The starting design was an 86-residue helical minibinder, modelled against a pyrimidine 5'-nucleotidase from Chloroflexota. Every structure and binding outcome here was computed, and none was measured in an experiment.

Target sequence: MNFNGHHPYQYILFDLDDTLYPEESGLMAAIGERITRYMVQIVGIPADDAPLRRRTYYQRYGTSLRGLMVDFNIEPEDFLAFVHNVNPADFFGPSPPLDFMLHELPLRKVIFTNADAPHSERVLNTLQVRAHFEQIFDAHTVNYITKPDPLAYHKVLAQLGVAGTSCIMVDDKPRNLIPAKDLGMTTILVGNNSGASAAIDYAVPTIFHVEAVIKNLLPVERL

Starting binder: MSEKIKEKLKEFLKEKYPELNEEDLEFKTLSGIMIGDLEEFLKSLNKEEKIEILKNNLKKYEKYPEYRPDLIEIVEELIKEVEEEK

Predicted structure:
């Protein structure tokens, strides 16, 4: 790979949940159950309606948070604290292979998550990789207008002070990579091996495969 | 999307997202209407304007149809409903 027609990359934007740790860990399934519990016990949505409403909100807004804010004017911090009230250590532990991989990446690294910063800190500390990330761009950063809304990406790029063409984005959801691609980012899908498409430049089975992809994008002499 | 619809969209978004500064509001307006806001926004439009914005959204989703077939179906159903209005 050479620099003609491509600027050097500056940042890797990492999704957190189901990306830095695998979906089969069960953490997001536990969070999902708490989302349903919040809908039923705090908001008062009938239990037999909550699963459909949750699916509808994900479809229309990308998150249950945004749908609940619109329909019930809930406090977003209260929702996020409730649904993330889980202990990541019950689902996974320190990840020396992830720590090593992140150390070997010669780019600046940030978190870009639809979760909140307290949850992100707990996950990153449980994995023992927190020190690799300069900044956590969480739901509060983007005024709870989260991925896949293009505004979220625009706000993150503005805070980083860079164009999308200098960024690599790593996420487990194809729909979250579409706005990144539209803003010029290089896109890597983790865990969902549907293959490359117009919006997905690279697809890999696990976070650990991301290193090889990124190193192939960089100048040979830096490797 | 016509300038008239863009002005209506900007006013809708300003009311819906009062926390946005002017730069973010302009960006969100130019990004077009998101599916979560679509049905509410349609209420402020006449039949011809509804069809225009719905076809614009359909074209956006058809760029990557394998990832959002659900949204394509929703928009196609809405177009059908609007076309069948008396």
């Amino acid at each position: 790979m050479n620099f003609n027609g491509h600027h050097p990359y500056q940042y890797i934007l990492f999704d957190l949940d189901d990306t830095l740790y695998p979906e089969e860990s069960g953490l997001m399934a536990a969070i999902g159950e708490r989302i349903t519990r919040y809908m039923v016990q705090i908001v008062g949505i009938p239990a037999d309606d909550a699963p459909l409403r949750r699916r509808t909100y994900y479809q229309r807004y990308g998150t249950s948070l945004r749908g609940l804010m619109v329909d019930f004017n809930i406090e977003p911090e209260d929702f996020l604290a409730f649904v993330h009230n889980v202990n990541p250590a019950d689902f996974f532990g320190p990840s020396p292979p992830l720590d090593f991989m992140l150390h070997e990446l010669p780019l600046r690294k940030v978190i870009f998550t639809n979760a909140d910063a307290p949850h992100s800190e707990r996950v990153l500390n449980t994995l023992q990789v927190r020190a690799h990330f300069e900044q956590i761009f969480d739901a509060h950063t983007v005024n709870y207008i989260t991925k896949p809304d293009p505004l979220a990406y625009h706000k993150v790029l503005a805070q980083l002070g860079v164009a999308g063409t200098s960024c690599i984005m790593v996420d487990d959801k194809p729909r979250n990579l579409i706005p990144a691609k539209d803003l010029g980012m290089t896109t890597i899908l983790v865990g969902n091996n549907s293959g490359a498409s117009a919006a997905i430049d690279y697809a890999v089975p696990t976070i650990f495969h991301v290193e090889a992809v990124i190193k192939n994008l960089l100048p040979v002499e830096r490797l | 999307m016509s300038e008239k619809i863009k002005e209506k969209l900007k006013e809708f978004l300003k009311e819906k997202y009062p926390e946005l500064n002017e730069e973010d509001l302009e960006f969100k307006t130019l990004s077009g209407i998101m599916i979560g806001d679509l049905e509410e926004f349609l209420k402020s439009l006449n039949k011809e304007e509804k069809i225009e914005i719905l076809k614009n959204n359909l074209k956006k989703y058809e760029k990557y149809p394998e990832y959002r077939p659900d949204l394509i179906e929703i928009v196609e159903e809405l177009i059908k409903e609007v076309e069948e209005e008396k």

The binder's second helix lay against target Pro150, Leu151 and His154, with salt bridges to target Asp149 and Lys155. Its third helix met target Arg60 and Tyr61. Further along the binder, Tyr64 and Tyr67 rested around target Ile178, while Arg68 and Asp70 reached target Gln59.

The first mutant put serine in place of Asp70, in the binder's fifth helix, and made for a worse predicted binder. Serine still touched target Gln59 but lacked the aspartate's hydrogen bond to it, and binder Tyr67 lost some packing. The shorter side chain probably could not reach its partner as well.

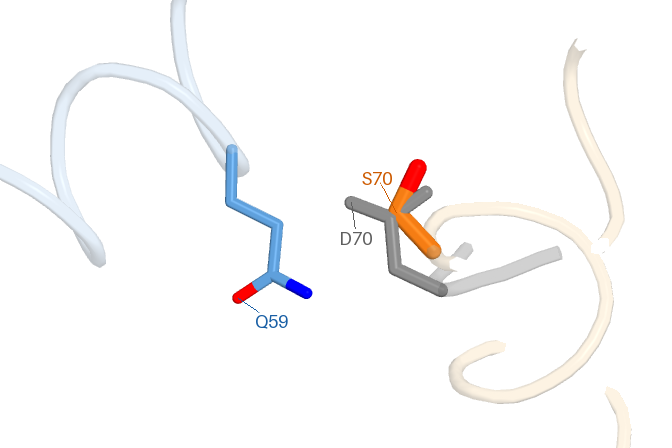
Serine (orange) in place of binder Asp70 (gray), with target Gln59 in blue. Dashes in these pictures mark polar contacts in a single prediction; a bond that most other predictions lack is treated as absent in the text.

With valine in place of Asp24 and proline in place of Asp70, the complex was predicted to be far less stable. No reliable pose emerged. Valine could not reproduce the second helix's salt bridge to target Lys155, and proline, besides lacking a polar side chain for target Gln59, may have distorted the fifth helix. Either swap could have been responsible.

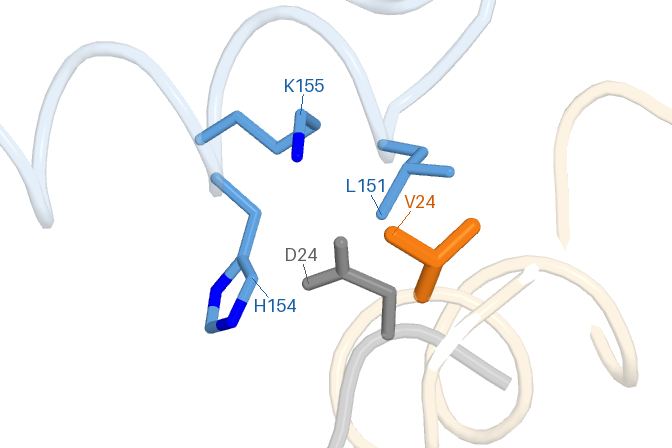
Valine in place of Asp24, overlaid on the earlier pose, with target Leu151, His154 and Lys155.

Given arginine in place of Glu66, in the fifth helix, the binder was expected to bind far less avidly. The glutamate had only grazed target Ser197, and arginine found no lasting partner. Binder Met34 and Asp70 lost some packing, but the contacts did not explain so large a drop.

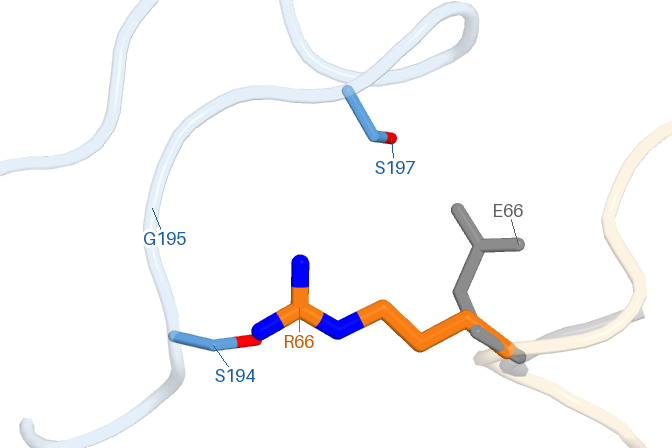
Arginine in place of Glu66, with target Ser194, Gly195 and Ser197.

The bottom line on glutamine in place of Met34 was essentially unaffected predicted binding. From the loop before the third helix, methionine had leaned on target Asp149 and Pro150, and the similarly sized glutamine kept only Pro150. The position seemed to tolerate a polar side chain, but the starting design remained the best design so far.

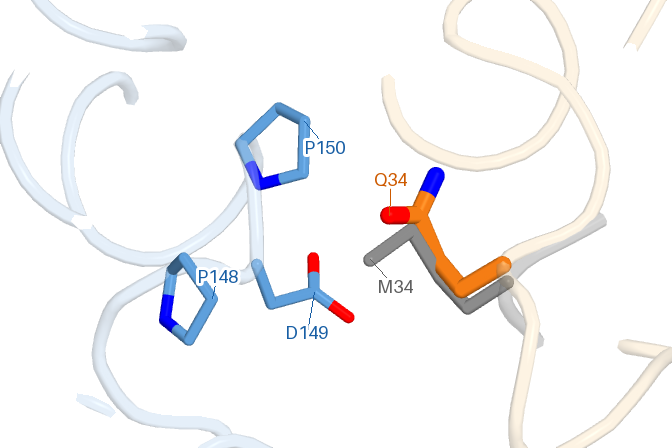
Glutamine in place of Met34, with target Pro148, Asp149 and Pro150.

For phenylalanine in place of Ser31, the computed result was a large loss relative to the best design so far. The small serine had sat on the second helix directly against target Pro150, and the mutant could not be placed with confidence. There was probably no room for a ring.

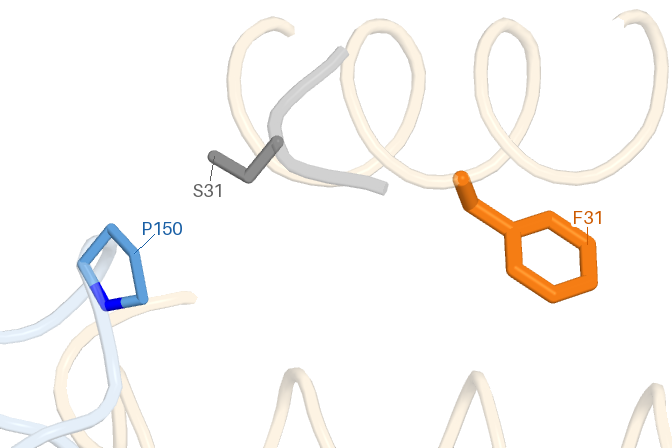
Phenylalanine in place of Ser31, overlaid on the earlier pose, with target Pro150.

Serine in place of Lys28, together with lysine in place of Asn57, made for a far worse predicted binder, and one that sat differently. The second helix lost its salt bridge to target Asp149, with serine merely brushing that area. In the fourth helix, the new lysine skimmed target Asn143, where asparagine had had no steady partner. The missing salt bridge was a plausible cause, though the swaps were not separated.

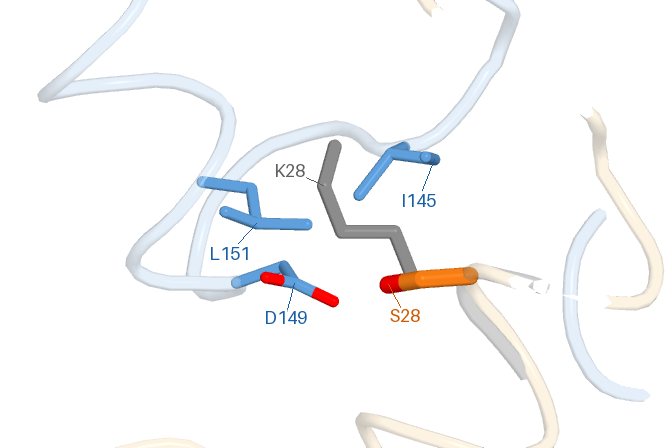
Serine in place of Lys28, with the old binder overlaid on the new pose beside target Ile145, Asp149 and Leu151.

Once the binder acquired leucine in place of Ile35 and valine in place of Leu38, both in the third helix, the modelled complex was more stable. Leucine lay against target Arg60 as isoleucine had, and position 38 had no steady target contact before or after. Nearby, binder Met34 traded target Pro150 for Tyr61 and Pro148, and binder Glu39 added packing against target Arg60, although hydrogen bonds to target Tyr61 and Gln59 were lost. The reshaped hydrophobic side chains may have let the helix settle better, but neither could be credited alone. Both were carried forward.

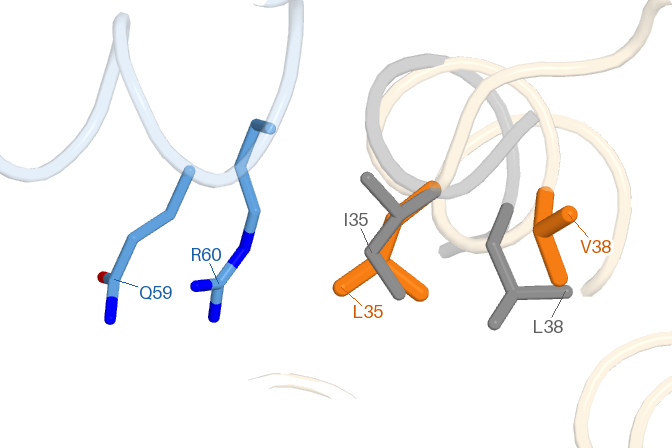
Leucine in place of Ile35 and valine in place of Leu38, with target Gln59 and Arg60.

With glutamine in place of Arg68, in the fifth helix, that design was expected to bind more avidly. The arginine had pressed against target Arg175, putting two positive charges together. Glutamine rested on target Ile178 instead, and binder Asp70 gained a salt bridge to target Arg175, while binder Tyr67 let go of Ile178. Removing the repulsion probably freed the target arginine to pair with the acid. This swap joined the best design so far.

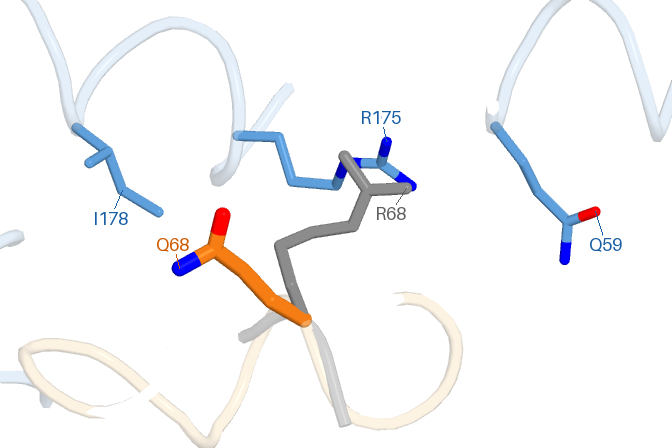
Glutamine in place of Arg68, with target Gln59, Arg175 and Ile178.

The verdict on leucine in place of Gly36 was far poorer predicted binding. This third-helix glycine had made a backbone-to-backbone hydrogen bond with target Arg60. Leucine reached target Tyr61, Arg66 and Val70, but the bond disappeared, as did binder Met34's contacts with target Tyr61 and Pro148. The added bulk likely held the two backbones apart.

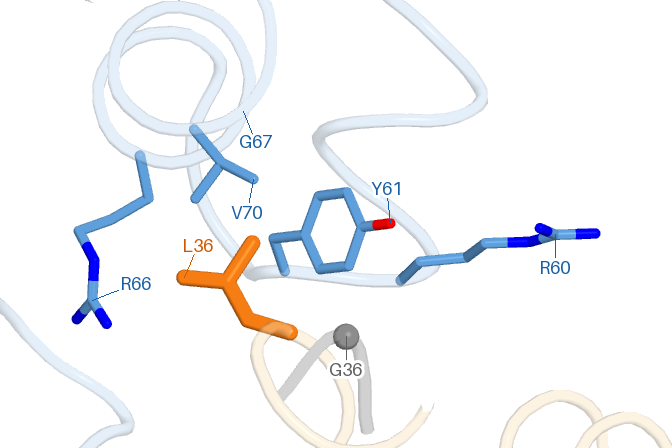
Leucine in place of Gly36, with target Arg60, Tyr61, Arg66 and Val70.

For tyrosine in place of Glu66, computed binding was about level with the best design so far, and the swap was not kept. Tyrosine made no steady contact where glutamate had brushed target Ser197. The acid thus looked dispensable, suggesting that arginine's earlier trouble came from its positive charge, although the two were tried in different backgrounds.

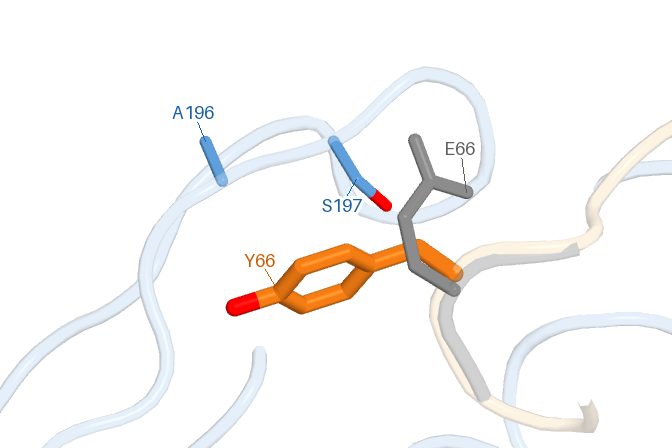
Tyrosine in place of Glu66, with target Ala196 and Ser197.

Isoleucine in place of Gly36 made for a worse predicted binder, though by less than leucine had. It too touched target Tyr61, Arg66 and Val70, while binder positions 35 and 36 both lost backbone hydrogen bonds to target Arg60. Again, extra hydrophobic contact apparently could not pay for a disturbed backbone fit.

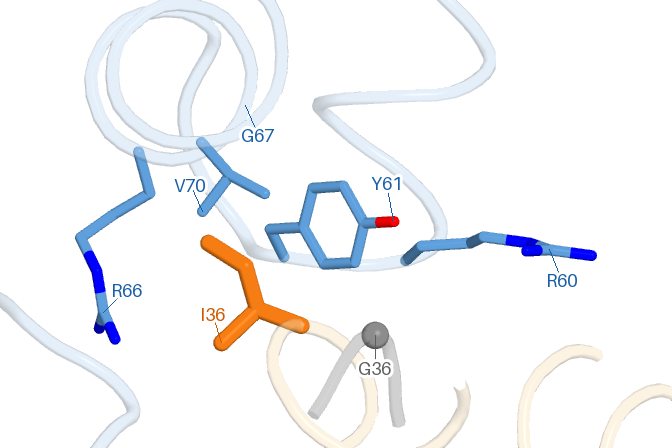
Isoleucine in place of Gly36, with target Arg60, Tyr61, Arg66 and Val70.

When the binder took tyrosine in place of Phe27 and proline in place of Asp37, the modelled complex was far less stable. In the second helix, tyrosine kept phenylalanine's contacts with target Pro150, Leu151 and His154 but lost Leu183. In the third, proline lay against target Tyr61, which aspartate had hardly touched. Binder Leu35 lost its backbone bond to target Arg60, and binder Asp70 its salt bridge. A hydroxyl in a largely hydrophobic patch, a backbone constrained by proline, or both could have been to blame.

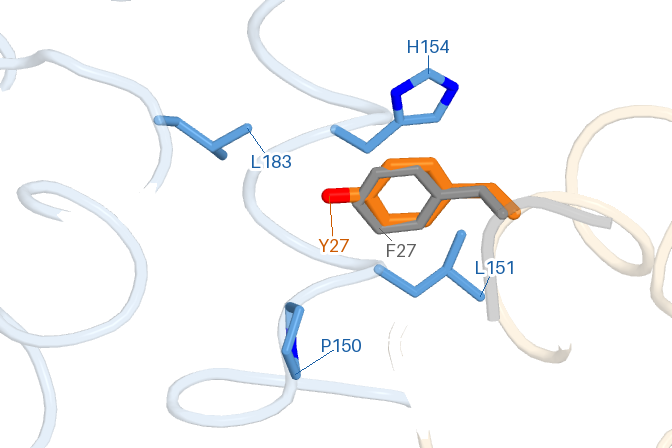
Tyrosine in place of Phe27, with target Pro150, Leu151, His154 and Leu183.

With phenylalanine in place of Tyr17 and arginine in place of Asp37, the binder was predicted to bind far less avidly. The loop tyrosine had rested on target Arg66 and Ile145, and the aspartate had skimmed target Tyr61. The mutant gave no trustworthy pose to compare. A new positive charge near the target's arginines may have hurt, but the missing hydroxyl could not be ruled out.

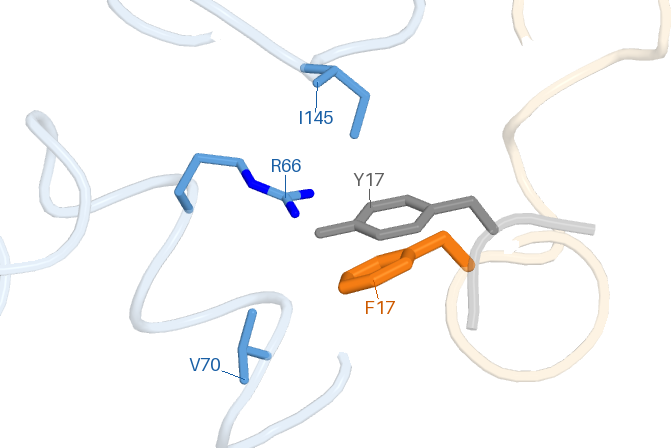
Phenylalanine in place of Tyr17, overlaid on the earlier pose, with target Arg66, Val70 and Ile145.

The upshot of glutamine in place of Asp70 and glutamate in place of Ile74, both in the fifth helix, was poorer predicted binding. Glutamine touched target Gln59 but gave up the hydrogen bond to it and the salt bridge to target Arg175. Glutamate replaced isoleucine's packing against target Arg60 with a salt bridge, while binder Leu35 lost its backbone bond there. The new charge pair apparently did not cover those losses.

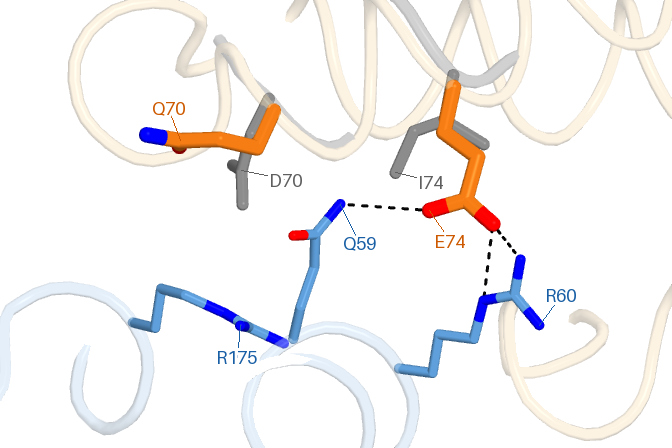
Glutamine in place of Asp70 and glutamate in place of Ile74, with target Gln59, Arg60 and Arg175.

For leucine in place of Glu19, the computed result was rough parity with the best design so far, which stayed as it was. The loop glutamate had touched target Asn143, whereas leucine made no lasting contact, so that interaction probably contributed little.

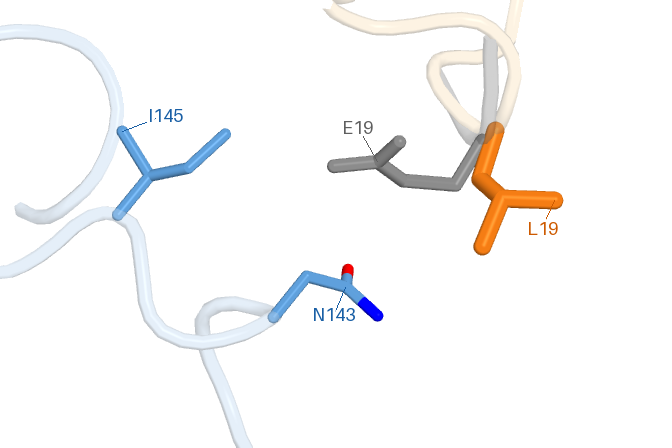
Leucine in place of Glu19, with target Asn143 and Ile145.

The best design overall carried leucine in place of Ile35, valine in place of Leu38 and glutamine in place of Arg68. It was predicted to bind far better than the start, with a confidently modelled interface.

Final binder: MSEKIKEKLKEFLKEKYPELNEEDLEFKTLSGIMLGDVEEFLKSLNKEEKIEILKNNLKKYEKYPEYQPDLIEIVEELIKEVEEEK

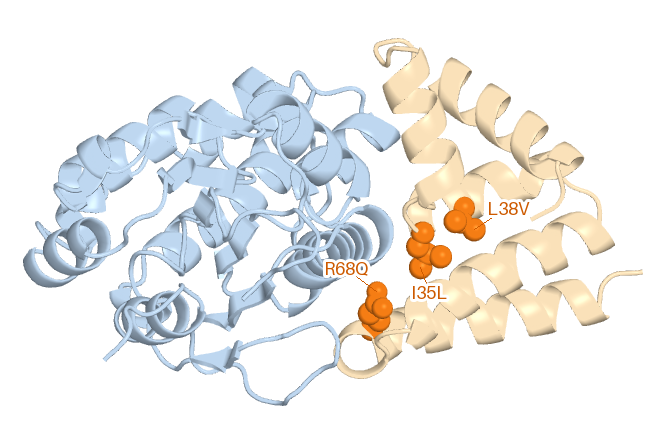
The final complex, with the target pale blue, the binder pale orange and binder Leu35, Val38 and Gln68 as orange spheres.

Taken together, the predictions favored a close backbone fit to target Arg60, with glycine at binder position 36 and the Leu35 and Val38 pair around it. Near target Arg175 and Gln59, they favored neutral glutamine at binder position 68 and aspartate at 70. Along the binder's second helix, the preferred design kept a small residue at 31, Phe27 on the hydrophobic patch, and salt bridges from Asp24 and Lys28, though those last three were only changed alongside other swaps. Binder Tyr64 and Tyr67 supplied aromatic packing but went untested, while positions 19 and 34 each tolerated a substitution. The predictions argued against bulk at binder positions 31 and 36, arginine at 66 or 68, and giving up established hydrogen bonds or salt bridges for extra contact.